Designing a minibinder against autophagy-related protein 101

The site on autophagy-related protein 101 from Delphacidae posed a mixed chemical problem: a binder had to cover aromatic and aliphatic side chains spread over helices and strands while accommodating the acidic groups among them. All structures and binding effects described here were modelled, and none was measured.

Target: MNAQLETIDIQVCGSQIMESVSSIFHTILLNRSMGKFSFNEDGTKSVGTVGYRDIDCNFVDLTYVACSSDVLDEHIRSPIRDFSEQLRSCCDMTSNPSGQISLHFYQKRKSRWKSTSVPWEIWNLDVELIKLNNQFEIEIHREQISQVLSDKLFIVIEALDKHIYTPDNVSLENLDTVFETSFPDIQPYLFEIVYVTPNNNTFFNNTKQQIYDFIHKSVFL

Starting 66-residue minibinder: MSELEKEVNEMMDAFISELKQNKKVSQKMIVAFYSRLKIYLKENGASPELIKKLLKQFKERVKEVF

Structure prediction before any mutation:
């Protein structure tokens, strides 16, 4: 099965990375999350309610809707923060460093010998970090990025409507092969966030290369 | 025209009117409003075809303001 693949590019200053990436990932997860399943004795199921909240950005002029789940928010905030910190650390080495942060939806497939992760939808964000010389340029770019980001979010929402495959045929016994069941309030499809940033030193930074190699091997089967 | 479609058109009319009056303040809310419309339509059982139609109309009306 070939995963449905979407790639979106943005150009932002360092202070805008977190909110730009978060707005896109929360919009995707809004459309890829369900309420908690409850299974009745006769094999029928019911689905709990998902809450929604508006999030007002501080560094871009944008409001977006997210699932009202602090656990989900914290879960995605950590890898986005790590990506932001690593990309920003590259700033002195190149004029406009670029990195990729990705949201992968997968399902588990069990065989006799092992369980494997099979991706079915992948969202790549190509982020170019731009340098602005002063606070005045940052404020002007803040208004400009909000329009660009809004257009990208419409592209995301339209692509979500076009993607015809989502895992189905869910039962109590296979629920955890399709959904992330550890959250108490919400049940997104199984997903993983991975990222790649440029090396801001020579290639002697083997730890970053080992992470890239691991990510590549684990998600693109 | 269904009652749901009338109701959503009224919501869209209200937001577009606010956007025309307060572009700078309301412009940042456009994506949130779009997401809220989509949620409302899904929760009220709108067909995928109706959802696509109404959200396309909303996008077109937003472009006309700018």
């Amino acid at each position: 099965m070939n995963a449905q693949l979407e790639t979106i590019d943005i150009q932002v200053c360092g202070s805008q990375i977190m909110e730009s990436v978060s707005s896109i990932f929360h919009t995707i997860l809004l459309n890829r999350s369900m309420g908690k399943f409850s299974f009745n004795e006769d094999g029928t199921k019911s689905v709990g309610t998902v809450g929604y909240r508006d999030i007002d950005c501080n560094f871009v002029d944008l409001t977006y809707v997210a699932c009202s789940s602090d656990v989900l928010d914290e879960h995605i905030r950590s890898p986005i923060r790590d990506f932001s910190e690593q990309l920003r650390s590259c700033c002195d080495m190149t004029s406009n460093p670029s990195g990729q942060i990705s949201l992968h939806f997968y399902q588990k497939r069990k065989s006799r010998w092992k369980s494997t992760s099979v991706p079915w939808e992948i969202w790549n964000l190509d982020v170019e970090l731009i340098k602005l010389n002063n606070q005045f340029e940052i404020e002007i770019h803040r208004e400009q990025i909000s329009q660009v980001l809004s257009d990208k979010l419409f592209i995301v929402i339209e692509a979500l409507d076009k993607h015809i495959y989502t895992p189905d045929n869910v039962s109590l016994e296979n629920l955890d092969t399709v959904f992330e069941t550890s959250f108490p309030d919400i049940q997104p499809y199984l997903f993983e966030i991975v990222y790649v940033t440029p090396n801001n030193n020579t290639f002697f930074n083997n730890t970053k290369q080992q992470i890239y190699d691991f990510i590549h091997k684990s998600v693109f089967l | 025209m269904s009652e749901l479609e009338k109701e959503v058109n009224e919501m869209m009319d209200a937001f577009i009117s606010e956007l025309k009056q307060n572009k700078k303040v309301s412009q940042k809310m456009i994506v949130a409003f779009y997401s809220r419309l989509k949620i409302y339509l899904k929760e009220n059982g709108a067909s995928p075809e109706l959802i696509k139609k109404l959200l396309k109309q909303f996008k077109e009306r937003v472009k006309e303001v700018f």

The binder laid its second helix across the site, while its third reached the target's Phe154 and Glu158. Each mutant was built on the running best and compared with it.

Mutant 1. In Q27T+K28R+I39T, binder Gln27 had grazed target Gln147, Lys28 had met target Asp61 and Leu62 and formed a backbone hydrogen bond with Thr63, and Ile39 had rested on target Leu30 and Tyr52. Predicted affinity decreased sharply. No reliable pose emerged, and no single swap could be blamed.

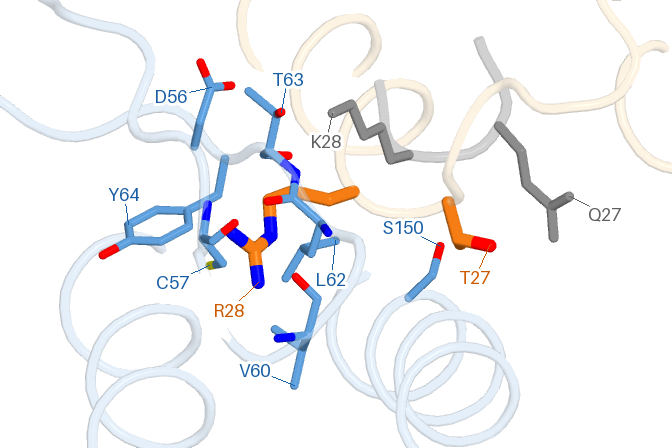
K28R and Q27T overlaid on the earlier pose near target Leu62, Thr63 and Tyr64, with old side chains gray, new ones orange and target residues blue. These views use one predicted model apiece and draw its polar contacts as dashes; only those that persist from model to model count as bonds in the text.

Mutant 2. R36L replaced an arginine that paired with target Asp54 and leaned on Val65. The swap was predicted to be strongly deleterious. Leucine touched target Tyr52 and Val65, but the salt bridge vanished, as did binder Met29's contact with target Thr63. Nonpolar packing apparently could not compensate for leaving Asp54 without a polar partner.

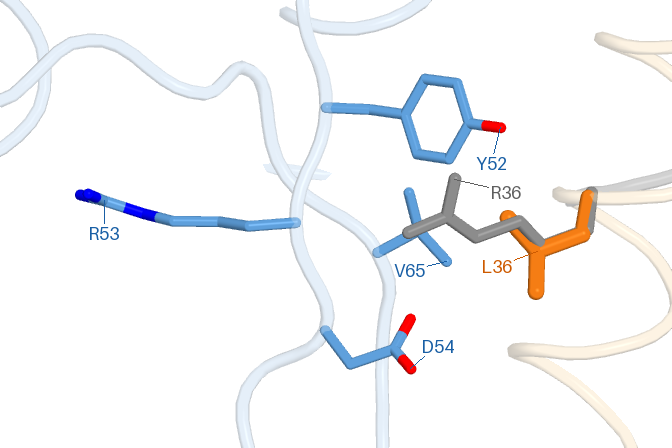
R36L beside target Tyr52, Asp54 and Val65.

Mutant 3. K28W+I39D+K59N changed binder Lys28 and Ile39 again, along with Lys59, which lay against target Phe154 and formed a salt bridge with Glu158. The combination was expected to reduce affinity greatly. The model could not place the binder with confidence; added bulk, an acid on a nonpolar patch and a lost charge pair were all plausible causes.

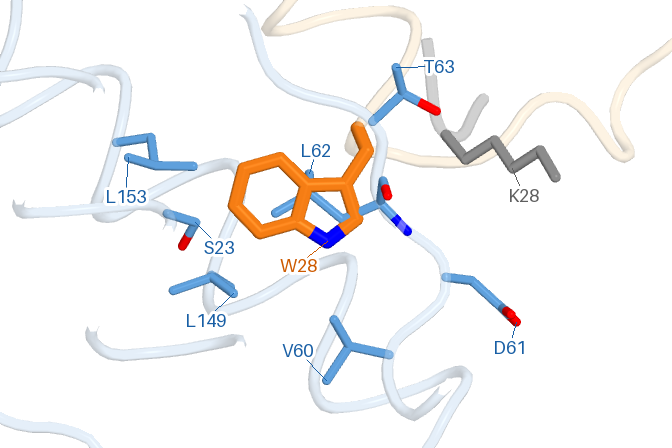
K28W overlaid on the earlier pose near target Asp61, Leu62 and Thr63.

Mutant 4. Y34M exchanged a tyrosine that sat on target Phe154 and Ile157. It was predicted to strengthen binding and became the running best. Methionine kept both contacts, while binder Lys38 gained a hydrogen bond to the backbone of target Ile157 and binder Phe58 reached Phe154. The slimmer, flexible side chain probably let its neighbours settle closer.

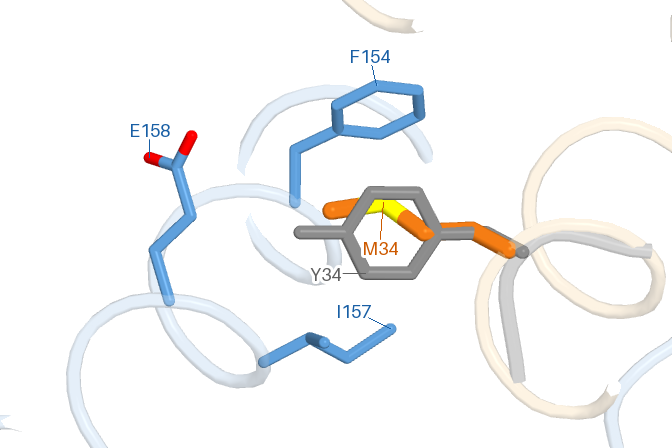
Y34M with target Phe154, Ile157 and Glu158.

Mutant 5. K38E reversed the charge of a lysine that hydrogen-bonded to target Asn31 and the Ile157 backbone and paired with Asp161. Predicted affinity decreased steeply, and no dependable pose remained. Glutamate could not donate those hydrogen bonds and would likely repel Asp161.

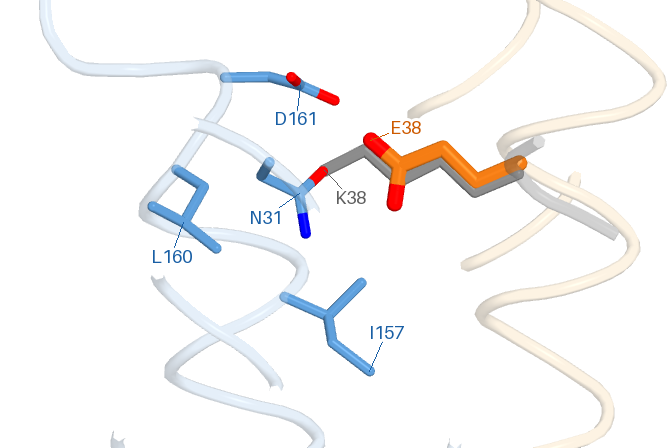
K38E overlaid on the earlier pose near target Asn31, Ile157 and Asp161.

Mutant 6. Of the binder residues changed in S26V+M29H+K63Y, only Met29 had a steady contact, with target Thr63. The set was predicted to be beneficial and was carried forward. Val26 made no lasting contact, His29 hydrogen-bonded to target Thr63, and binder Tyr63 hydrogen-bonded to target Asp151 while touching Phe154. These contacts may have helped, but the credit could not be divided.

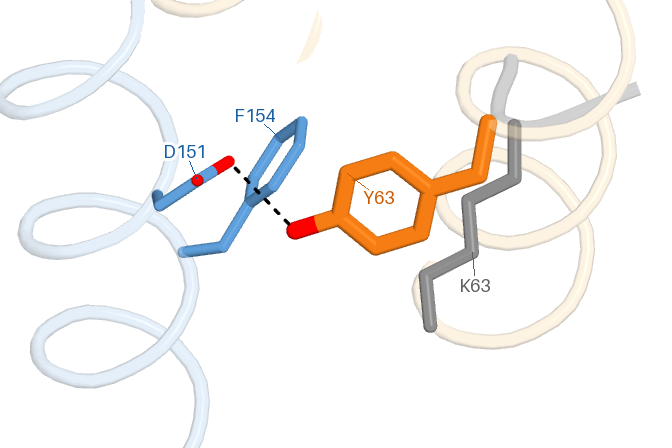
K63Y beside target Asp151 and Phe154.

Mutant 7. In E43D+L55M+F58H, binder Glu43 had brushed target Tyr52, Leu55 had skimmed Ile157 and Asp161, and Phe58 had rested on Phe154. The swaps were predicted to weaken binding substantially. Met55 stayed marginal, Asp43 and His58 held no steady contact, and binder Met34 lost target Ile157. Thinner hydrophobic cover may have outweighed a new hydrogen bond from binder Lys42 to target Asn31.

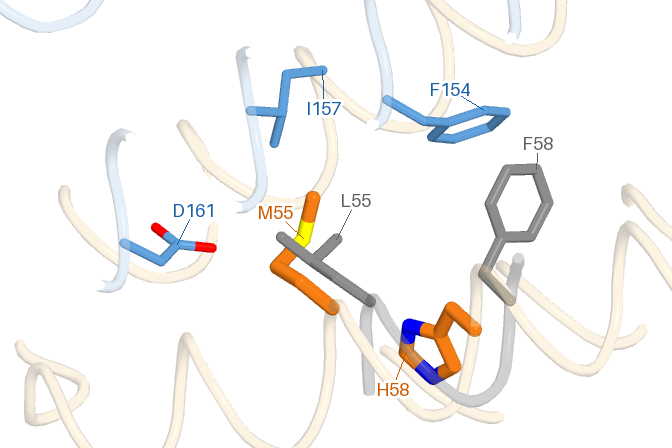
L55M and F58H near target Phe154, Ile157 and Asp161.

Mutant 8. H29Q replaced the histidine hydrogen-bonded to target Thr63. The swap was predicted to be neutral, so histidine stayed. Glutamine only grazed Thr63, suggesting that the bond contributed little.

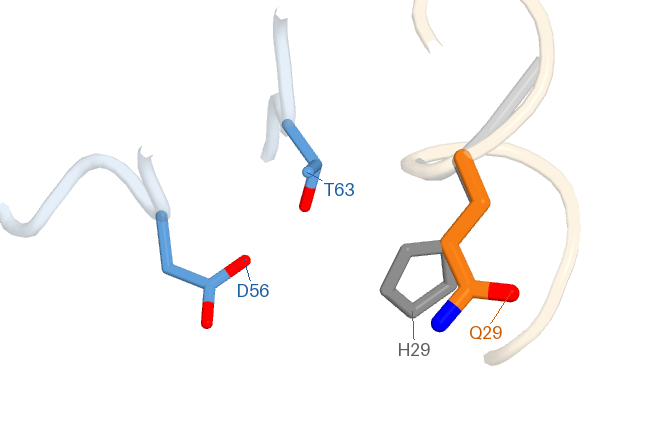
H29Q near target Asp56 and Thr63.

Mutant 9. Y63D removed the binder tyrosine that met target Asp151 and Phe154. Predicted affinity was essentially unchanged, and the swap was not kept. Aspartate sat near the like-charged Asp151, binder His29 lost its hydrogen bond, and binder Lys59 lost target Glu158. The contacts did not explain this tolerance.

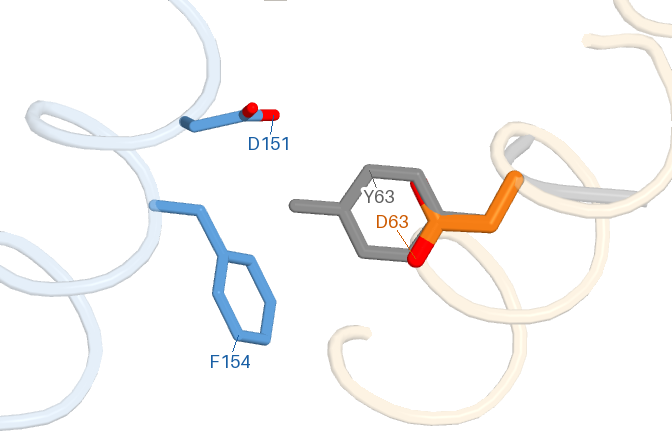
Y63D beside target Asp151 and Phe154.

Mutant 10. Y63H put a smaller ring in place of the same tyrosine. It too was predicted to be neutral, and tyrosine remained. Histidine kept the hydrogen bond to target Asp151 but missed Phe154, so that packing seemed dispensable.

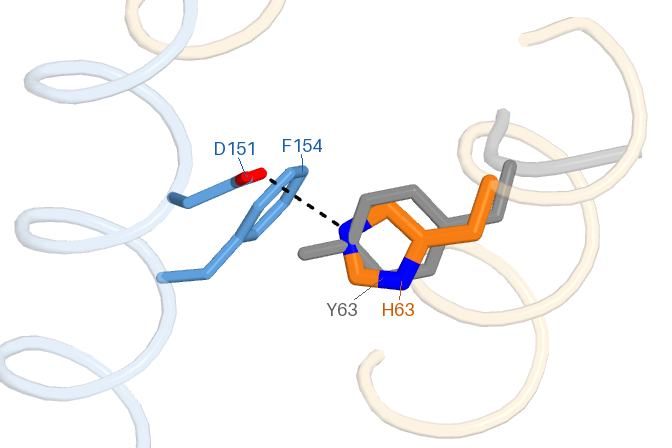
Y63H with target Asp151 and Phe154.

Mutant 11. A32Q+F58Y+K59W altered binder Ala32, which nestled against target Thr63 and Tyr64, and Phe58 and Lys59, which both touched Phe154, the lysine also pairing with Glu158. A large decrease in affinity was predicted, with no trustworthy pose. Crowding against the target strand was one possibility, though the swaps were not separated.

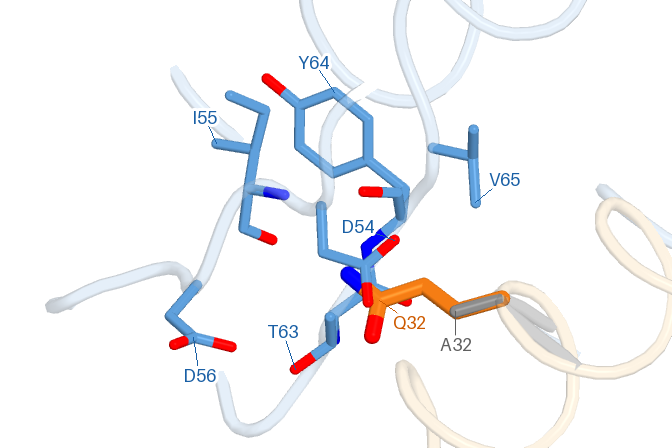
A32Q overlaid on the earlier pose near target Thr63, Tyr64 and Val65.

Mutant 12. K28L changed only the lysine that lay against target Asp61 and shared a backbone hydrogen bond with Thr63. It was expected to reduce affinity severely, and the binder's placement became uncertain. Leucine could in principle make the same backbone bond, so the lysine side chain itself appeared to matter.

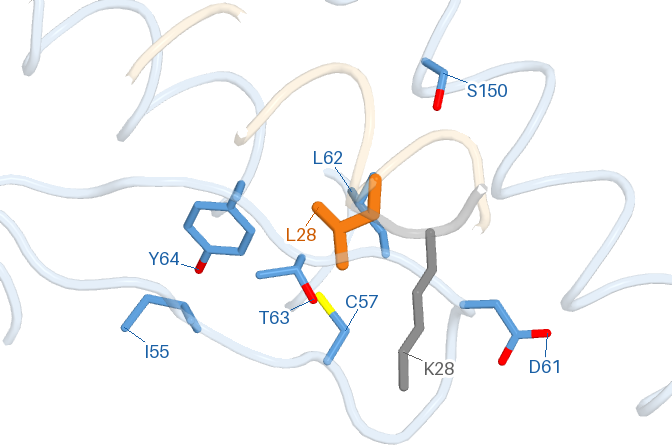
K28L overlaid on the earlier pose near target Asp61, Leu62 and Thr63.

Mutant 13. K28I substituted a β-branched residue for that same lysine beside target Asp61. Binding was again predicted to weaken drastically, without a credible pose. Lysine's slender shape or its charge may have suited this acidic loop, although no salt bridge had been seen there.

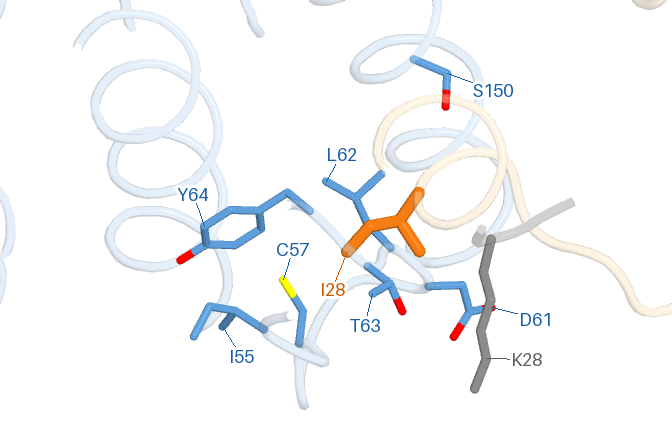
K28I overlaid on the earlier pose near target Asp61, Leu62 and Thr63.

Mutant 14. I30Q replaced a binder isoleucine that touched target Phe154. The swap was expected to enhance affinity and joined the running best. Glutamine reached both Ser150 and Phe154, binder Gln27 gained a hydrogen bond to target Gln147, and binder Val31 and Met34 picked up target Phe154 and Glu158, respectively. A longer, polar side chain probably fitted this edge of the hydrophobic patch better.

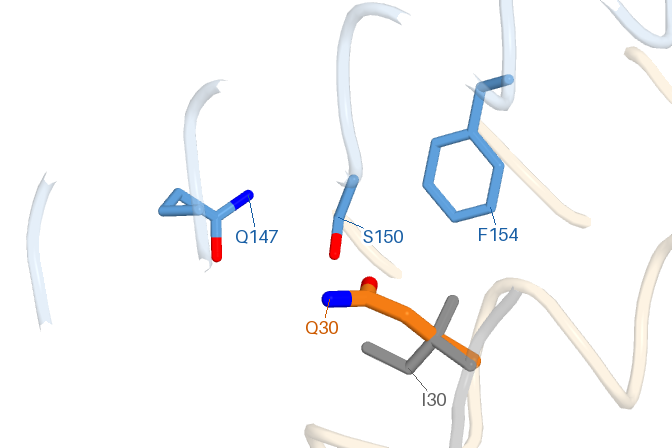
I30Q with target Gln147, Ser150 and Phe154.

Mutant 15. Y63K restored the original lysine where tyrosine had engaged target Asp151 and Phe154. Predicted affinity hardly moved, and tyrosine was retained. Lysine found no steady partner, while binder Val62 reached Phe154. The tyrosine therefore looked optional, at least in this background.

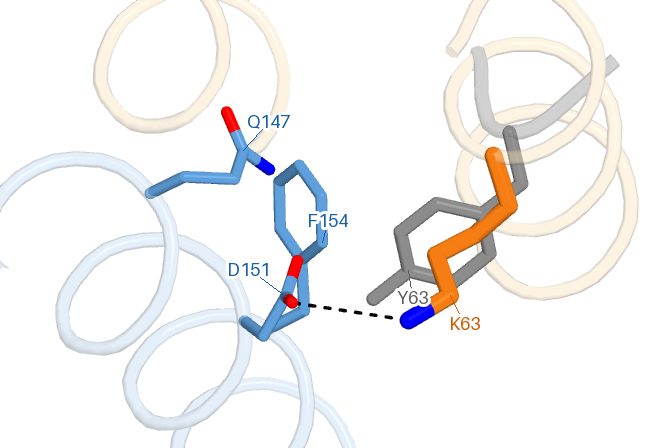
Y63K near target Gln147, Asp151 and Phe154.

Mutant 16. I39Q exchanged the isoleucine on target Leu30 and Tyr52. The change was predicted to be neutral and was not adopted. Glutamine preserved both contacts and added a hydrogen bond to Tyr52, which perhaps offset the cost of burying an amide.

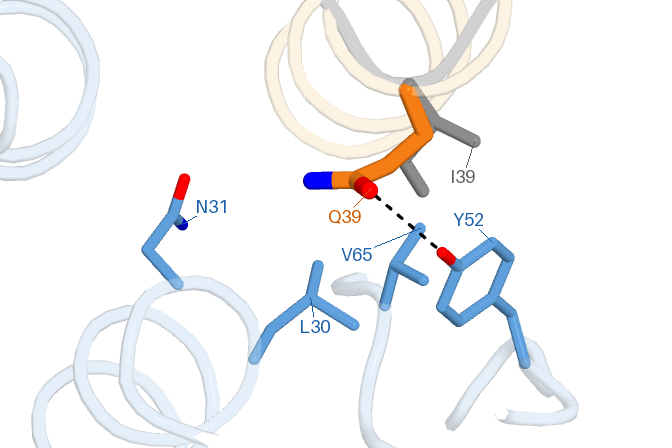
I39Q beside target Leu30 and Tyr52.

Mutant 17. Before Q27K+R36H+F58Y, binder Gln27 hydrogen-bonded to target Gln147, Arg36 met Asp54 and Val65, and Phe58 touched Phe154. Together the swaps were predicted to be neutral, leaving the running best unchanged. Lys27 paired with target Glu143, Tyr58 kept Phe154, and His36 hydrogen-bonded to Asp54 while contacting Tyr52 and Val65. Unlike leucine, histidine still offered Asp54 a partner, which may explain the tolerance, though the other swaps could have masked a cost.

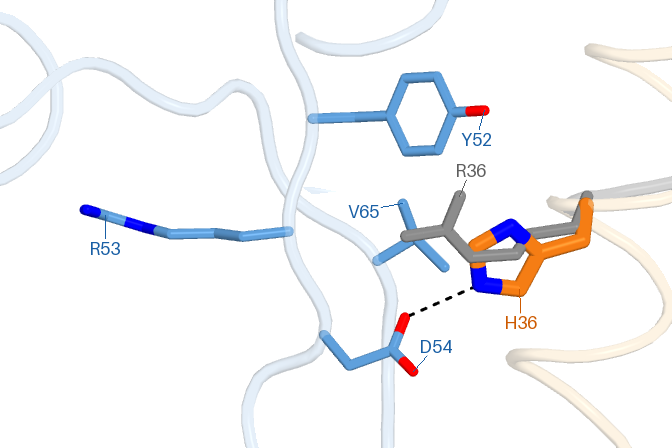
R36H with target Tyr52, Asp54 and Val65.

The best design overall was mutant 14, carrying S26V+M29H+I30Q+Y34M+K63Y. It had a confidently modelled interface and was predicted to bind far more strongly than the start.

Final sequence: MSELEKEVNEMMDAFISELKQNKKVVQKHQVAFMSRLKIYLKENGASPELIKKLLKQFKERVYEVF

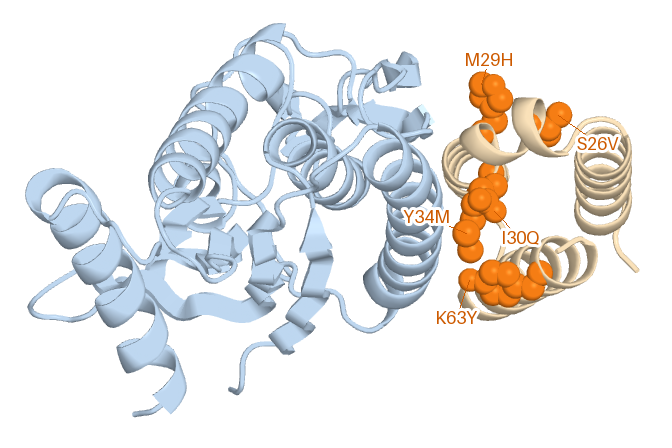
The final complex, with the target pale blue, the binder pale orange and side chains that differ from the start as orange spheres.

The predictions favored a binder that covered target Phe154 and Ile157 and answered the surrounding acids. Flexible methionine was preferred to tyrosine at binder position 34, and glutamine to isoleucine at 30. Val31 and an aromatic residue at 58 added hydrophobic cover, and small Ala32 fitted against the target strand, although none of these was tested alone.

The clearest requirements in the models were binder Lys28 beside target Asp61, Lys38 facing Asn31 and Asp161, and a side chain at 36, such as arginine, able to bond with Asp54. The swaps to avoid were branched hydrophobic residues at 28, leucine at 36 and glutamate at 38. Binder position 39 accepted either isoleucine or glutamine against target Leu30 and Tyr52, while positions 29 and 63 tolerated change with little predicted effect.